The starting design was a nanobody (VHH) modelled against a largely helical face of phosphoribosyl-ATP pyrophosphatase.

Target sequence: MSEEHAEQRSENVLDELAAVIADRQAELPEDSYTASLFTHEKGENAVLEKIGEESTEVVLAAKDDDDALVAESADLVYHLLVLLAMEDVSLDELRAELRERR

Starting nanobody: QVQLQESGGGLVQPGGSLRLSCAASGFTFSRVRMSWVRQAPGEGREWVSSIRAGGGFTYYDDSVKGRFTIARDNVKNTLYLLMDSLKSDDTAVYYCTTNGWGIDSELEKIVWGQGTQVTVSS

In silico complex, binder last:
């Protein structure tokens, strides 16, 4: 039985991002933006505030026909994944929820 | 090797204007969200303004809206803060900093400049 080779980077960038977030959560390097969200003095509220801000930015980009919509959407997705990591919710759990709506 | 260097501060009268610059090197400036943060003596750091990597979207603290304009030149790797209608309570050391995330650690590294002093006094 062949094993899956983990040496190749996943082409699923969302899995790659989730893994990076988990690594920053575990290692907490001092100069990391991601790590700073986990150590913020406001706790989880720092990420909740970012989600609200990024959601607004997505809406404004969509309304203004701004070609930044993709970038703002990526910012929103990133902060959502950070929140899920804070709550010990995996990307696989999110996928399972989506699959239940087929 | 990531470096940010602010310049353009100085002494101005109330109502005056200044343009701050922040020269960036050692990273892919065009891919990183940038911010200005200020610190008055004896106070904590206060966020002033941010600009997305592409430059098309800008954000301002309410205290500076309509008076300050953030801009970036991704060819020259330079961040700007155009400050108009300066008030005495704008007196602070102004820092540029990176404010973004990335899969590659270099894109999410938080970097601060040394700061440039802005003094608004009669």
């Amino acid at each position: 039985m062949s094993e899956e080779h983990a040496e190749q980077r996943s082409e699923n960038v969302l899995d790659e991002l989730a893994a990076v977030i988990a690594d920053r959560q575990a290692e907490l390097p001092e100069d990391s933006y991601t790590a700073s969200l986990f150590t913020h003095e406001k706790g989880e509220n720092a990420v909740l505030e970012k989600i609200g801000e990024e959601s607004t930015e997505v809406v404004l980009a969509a309304k203004d026909d701004d070609d930044a919509l993709v970038a703002e959407s990526a910012d929103l997705v990133y902060h959502l994944l950070v929140l899920l990591a804070m709550e010990d919710v995996s990307l696989d759990e999110l996928r399972a929820e989506l699959r239940e709506r087929r | 090797q990531v470096q940010l260097q602010e310049s353009g501060g100085g002494l101005v009268q109330p109502g005056g204007s200044l343009r701050l610059s922040c020269a960036a090197s050692g990273f892919t400036f065009s891919r990183v969200r940038m911010s200005w943060v200020r610190q008055a003596p004896g106070e904590g750091r206060e966020w002033v303004s941010s600009i997305r990597a592409g430059g098309g979207f800008t954000y301002y603290d309410d205290s500076v809206k309509g008076r300050f304009t953030i801009a970036r030149d991704n060819v020259k790797n330079t961040l700007y803060l155009l400050m108009d209608s300066l008030k005495s309570d704008d007196t602070a050391v102004y820092y540029c900093t990176t404010n973004g995330w990335g899969i590659d650690s270099e894109l999410e590294k938080i970097v601060w400049g040394q700061g440039t002093q802005v003094t608004v006094s009669s």

Residues are numbered sequentially along each chain, without an antibody numbering scheme. All structures were computed, and every change in binding described here is a prediction rather than a measurement.

The binder's CDR1 and CDR2 faced an acidic patch. Its Arg33 formed salt bridges with target Glu54, Glu57 and Asp75, and its Arg52 with Glu72, while binder Phe57 and Tyr59 rested against Leu60 and Glu57, respectively. In CDR3, Trp101 lay among target Leu17, Tyr33, Ala74, Asp75 and Tyr78, with binder Ile103 nearby. Binder Glu108, Lys109 and Ile110 ran along target residues Asp31 to Thr34, where a loop enters a helix.

Glu108→Arg in CDR3 ranked far worse than the starting design. The glutamate had formed a salt bridge with target Arg24 and hydrogen bonds with Ser32 and Thr34. The variant could not be placed reliably, plausibly because it brought a positive charge up to Arg24.

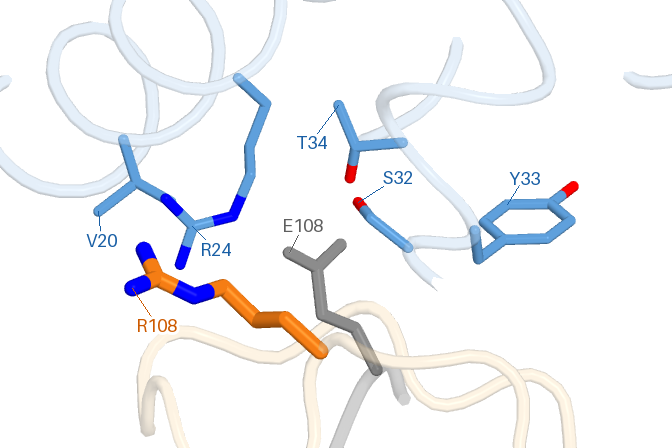
Glu108→Arg, with the old side chain in gray, the new one in orange, and target residues including Arg24, Ser32 and Thr34 in blue. These views use one predicted model apiece and draw its polar contacts as dashes; a bond that most other predictions lack is treated as absent in the text.

Arg52→Lys in CDR2 strengthened predicted binding and became the current lead. Arginine had paired only with target Glu72, whereas lysine also reached Glu54, Glu57 and Asp75. Binder Phe57 gained contact with Glu72, and binder Tyr59 lost its hydrogen bond to it. In this setting, the compact ammonium group may have fitted more easily among the carboxylates.

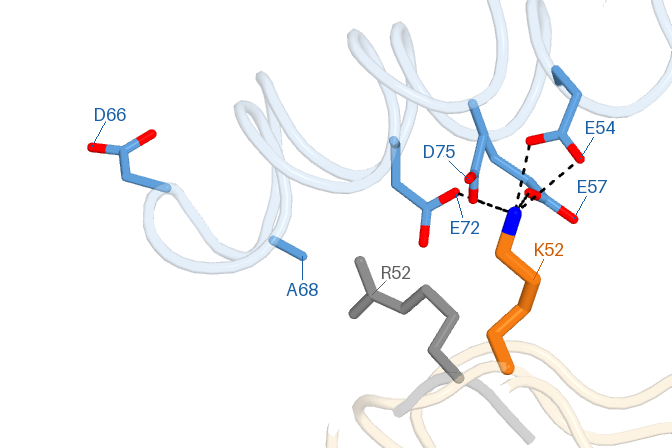
Arg52→Lys among target Glu54, Glu57, Glu72 and Asp75.

With Ile103→Trp in CDR3, predicted binding was weaker. The indole kept isoleucine's contacts with target Glu16 and Leu17 and added Val13, and the binder backbone gained hydrogen bonds to target Arg24. However, binder Trp101 lost its packing against Ala74 and Asp75, suggesting that the extra bulk disturbed the seating of the loop.

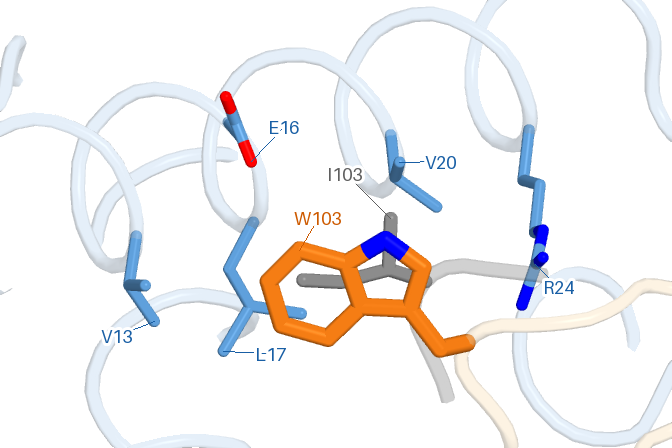
Ile103→Trp beside target Val13, Glu16, Leu17 and Arg24.

Trp101→Met, also in CDR3, ranked far below the current lead. Tryptophan had combined broad packing around target Leu17, Tyr33 and Tyr78 with a hydrogen bond to Asp75. Methionine is hydrophobic but has neither the flat ring nor its NH donor, which may explain why no dependable pose emerged.

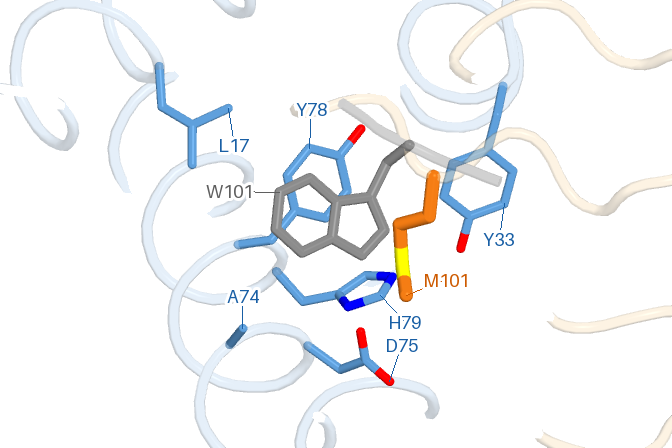
Trp101→Met with target Leu17, Tyr33, Asp75 and Tyr78.

Trp101→Pro made predicted binding much weaker too, and left the binder's placement uncertain. Proline could hardly span the space from target Leu17 to Tyr78 or donate a hydrogen bond to Asp75, and its constrained backbone may also have distorted CDR3.

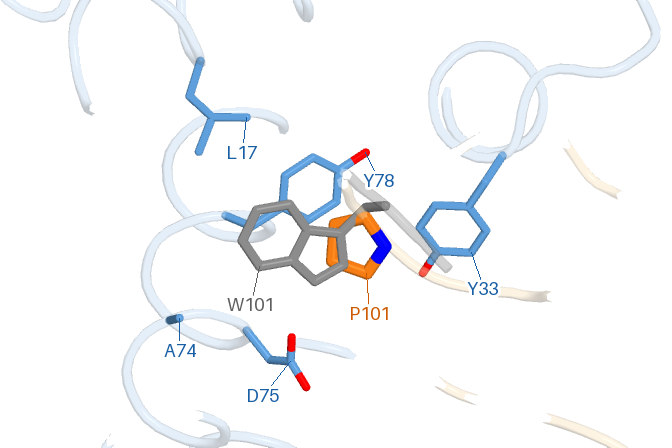
Trp101→Pro with target Leu17, Tyr33, Ala74, Asp75 and Tyr78.

The Ile103→Arg variant ranked far worse, with no trustworthy model of the complex. Arginine might in principle pair with target Glu16, but isoleucine had also touched Leu17, and a long, charged side chain was probably a poor replacement on that nonpolar surface.

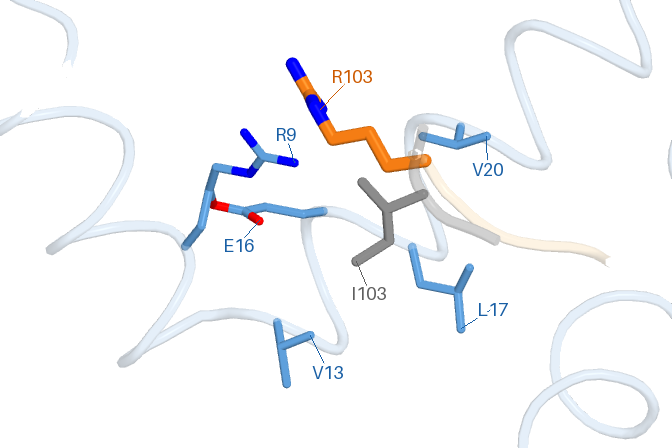
Ile103→Arg near target Arg9, Val13, Glu16 and Leu17.

Further along CDR3, Ile110→His weakened predicted binding. The backbone hydrogen bond and packing with target Asp31 survived, but the contacts with Ser32 and Tyr33 disappeared. The flat, more polar imidazole apparently covered this stretch less well than branched isoleucine.

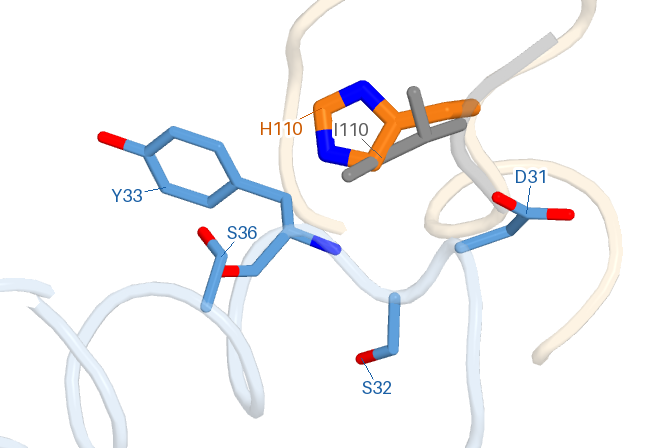
Ile110→His beside target Asp31, Ser32, Tyr33 and Ser36.

Next door, Lys109→Leu ranked better and joined Lys52 in the current lead. Lysine had both touched target Asp31 and formed a salt bridge with it, while leucine kept only the packing. The contacts do not explain the gain, although exposed salt bridges often contribute little because water competes for both charges.

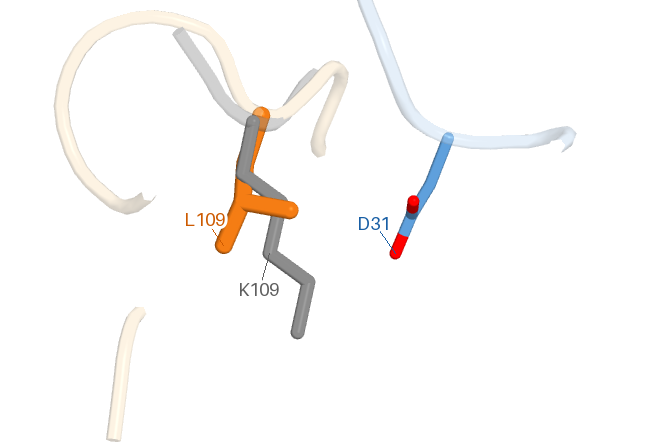
Lys109→Leu next to target Asp31.

Predicted binding was stronger with Glu108→Asp, and this substitution was also carried forward. The shorter acid preserved the salt bridge to target Arg24 and the hydrogen bonds to Ser32, Thr34 and the Tyr33 backbone. Meanwhile, the backbones of binder Gly102 and Ile103 gained hydrogen bonds to Arg24. Removing a methylene group may have let CDR3 close more snugly around that arginine.

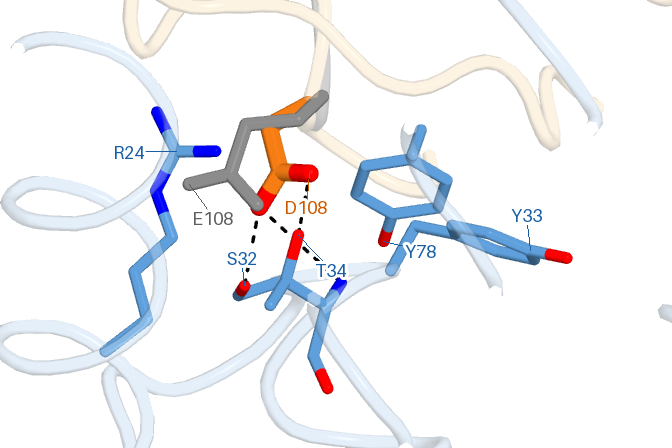
Glu108→Asp with target Arg24, Ser32, Tyr33 and Thr34.

Asp108→Ser ranked far worse than this new lead. Of the aspartate's contacts, only the backbone hydrogen bond to target Tyr33 remained. Binder Gly102 and Ile103 also let go of target Arg24, and Ile103 lost contact with Glu16. Taken with the arginine variant at this position, this suggested that a carboxylate organized the surrounding network.

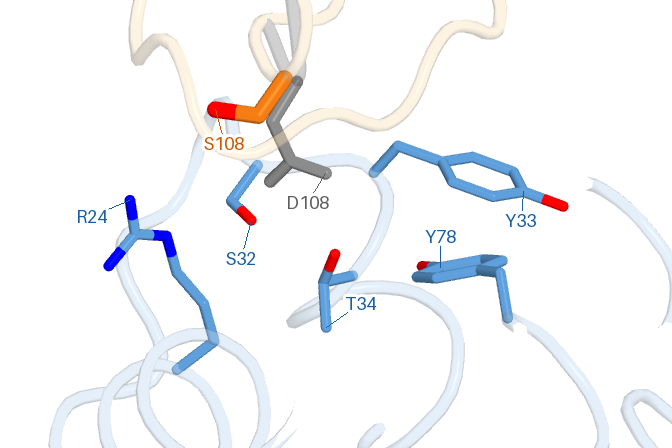
Asp108→Ser with target Arg24, Ser32, Tyr33 and Thr34.

In CDR1, Arg33→Asp left predicted binding essentially unchanged and was not kept. In the current lead, the arginine formed salt bridges with target Glu53 and Glu54 but lay near the like-charged Lys50. Aspartate lost those bridges and sat close to target Asp75, while binder Lys52 came near Lys50. These contacts look less favorable and do not account for the neutral outcome.

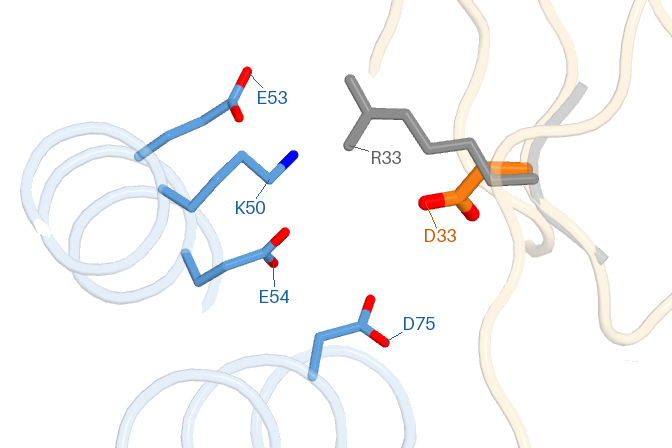
Arg33→Asp near target Lys50, Glu53, Glu54 and Asp75.

Arg33→His likewise ranked about level, so arginine stayed. Histidine traded the salt bridges for a hydrogen bond to target Asp75, and binder Trp101 lost its packing on that residue. Tolerance of such different side chains implied that binder position 33 contributed little on balance.

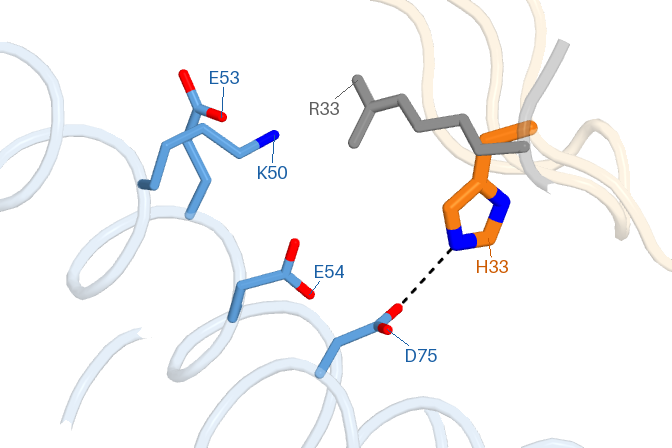
Arg33→His near target Lys50, Glu53, Glu54 and Asp75.

Lys52→Arg, which restored the starting residue, made no appreciable difference to the ranking, and the current lead kept lysine. Arginine formed salt bridges with target Glu72 and Asp75 and touched Ala71, but gave up Glu54 and Glu57. Binder Arg33 gained a bridge to Asp75, and binder Phe57 shifted from target Glu57 and Leu60 to Asp67 and Ala68. These adjustments may have compensated, so lysine's earlier advantage seemed to depend on the rest of the design.

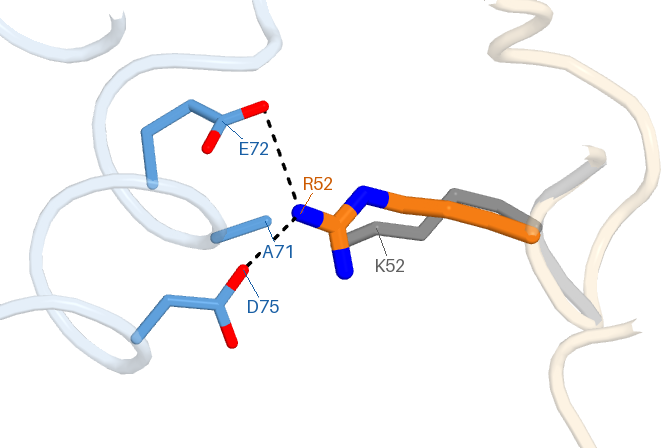
Lys52→Arg, with the old binder laid onto the new pose, beside target Ala71, Glu72 and Asp75.

Trp101→Leu sharply weakened predicted binding and gave no reliable pose. Like methionine, leucine offered a smaller hydrophobic surface to target Leu17, Tyr33 and Tyr78, and no side-chain donor for Asp75. Hydrophobicity alone appeared insufficient here.

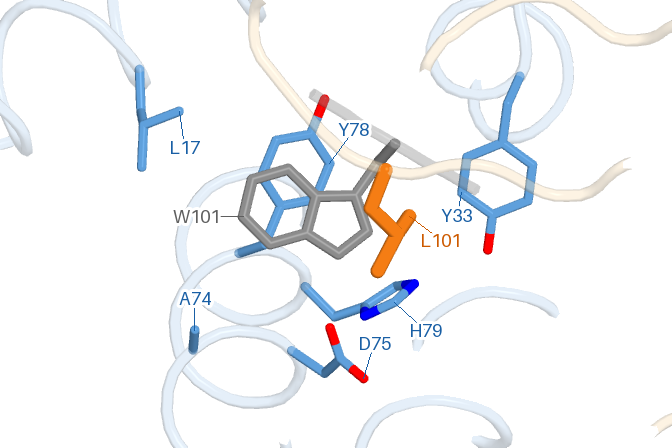
Trp101→Leu with target Leu17, Tyr33, Asp75 and Tyr78.

The Trp101→Glu variant also ranked far worse, and its position on the target was unresolved. Besides removing the indole's packing and hydrogen bond, it would presumably have put a negative charge into a partly nonpolar site beside target Asp75.

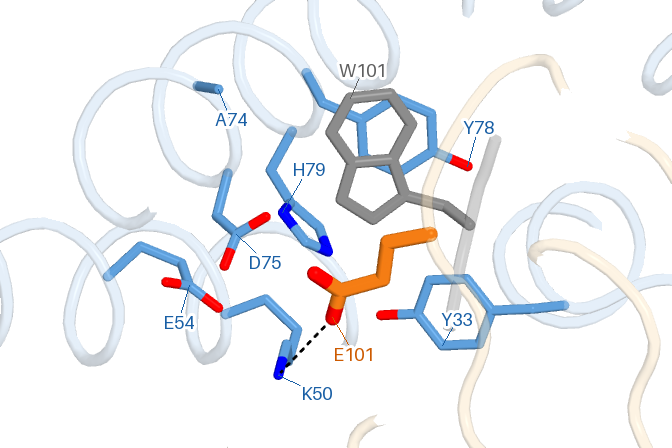
Trp101→Glu with target Tyr33, Lys50, Glu54, Asp75 and Tyr78.

Ile103→Phe gave weaker predicted binding than the current lead. The ring added target Val13 to the contacts with Glu16 and Leu17, and the backbone bond to Arg24 held, but binder Trp101 lost its packing on Asp75. That loss had been tolerated with Arg33→His, so it was probably not the whole cause. Still, both aromatic substitutions here touched more of the helix and ranked worse, hinting at a poorer fit of shape.

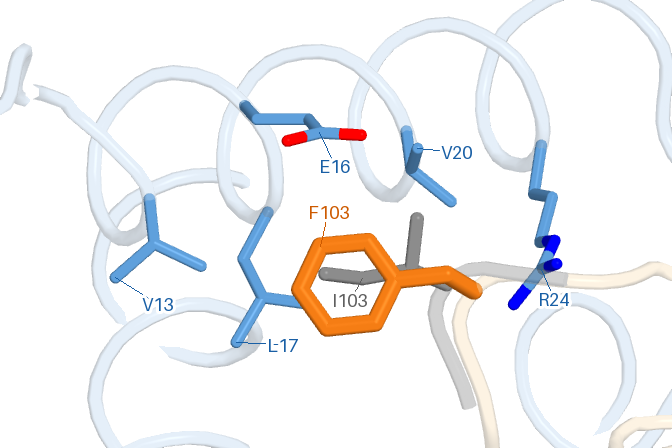
Ile103→Phe beside target Val13, Glu16, Leu17 and Arg24.

The best design overall combined Arg52→Lys, Glu108→Asp and Lys109→Leu. It ranked far better than the start, and its interface was predicted with moderate confidence.

Final nanobody: QVQLQESGGGLVQPGGSLRLSCAASGFTFSRVRMSWVRQAPGEGREWVSSIKAGGGFTYYDDSVKGRFTIARDNVKNTLYLLMDSLKSDDTAVYYCTTNGWGIDSELDLIVWGQGTQVTVSS

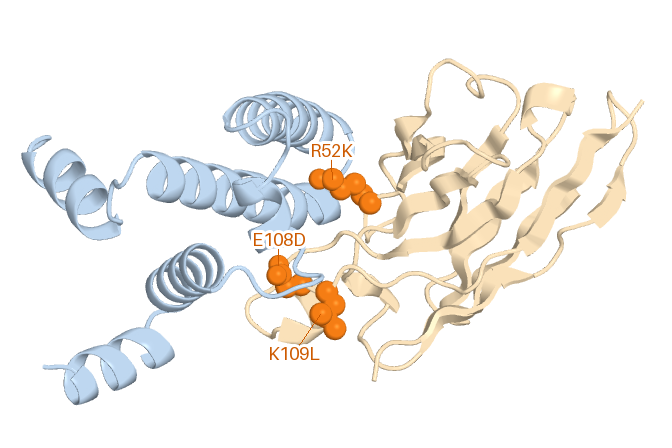
The whole final complex, with the target in pale blue, the binder in pale orange, and its substituted Lys52, Asp108 and Leu109 side chains as orange spheres.

Against this target, the predictions favored an interface carried by binder positions 101 and 108. Position 101 called for tryptophan, packing among target Leu17, Tyr33 and Tyr78 and hydrogen bonding to Asp75. Position 108 called for an acid, preferably aspartate, facing target Arg24, Ser32 and Thr34. Around these anchors, branched aliphatic residues ranked best: isoleucine at 103 and 110, and leucine at 109. At binder position 52, lysine matched or bettered arginine against the acidic patch, while position 33 was permissive. The predictions argued against replacing the tryptophan, removing or reversing the charge at 108, putting an aromatic residue or arginine at 103, and using histidine at 110.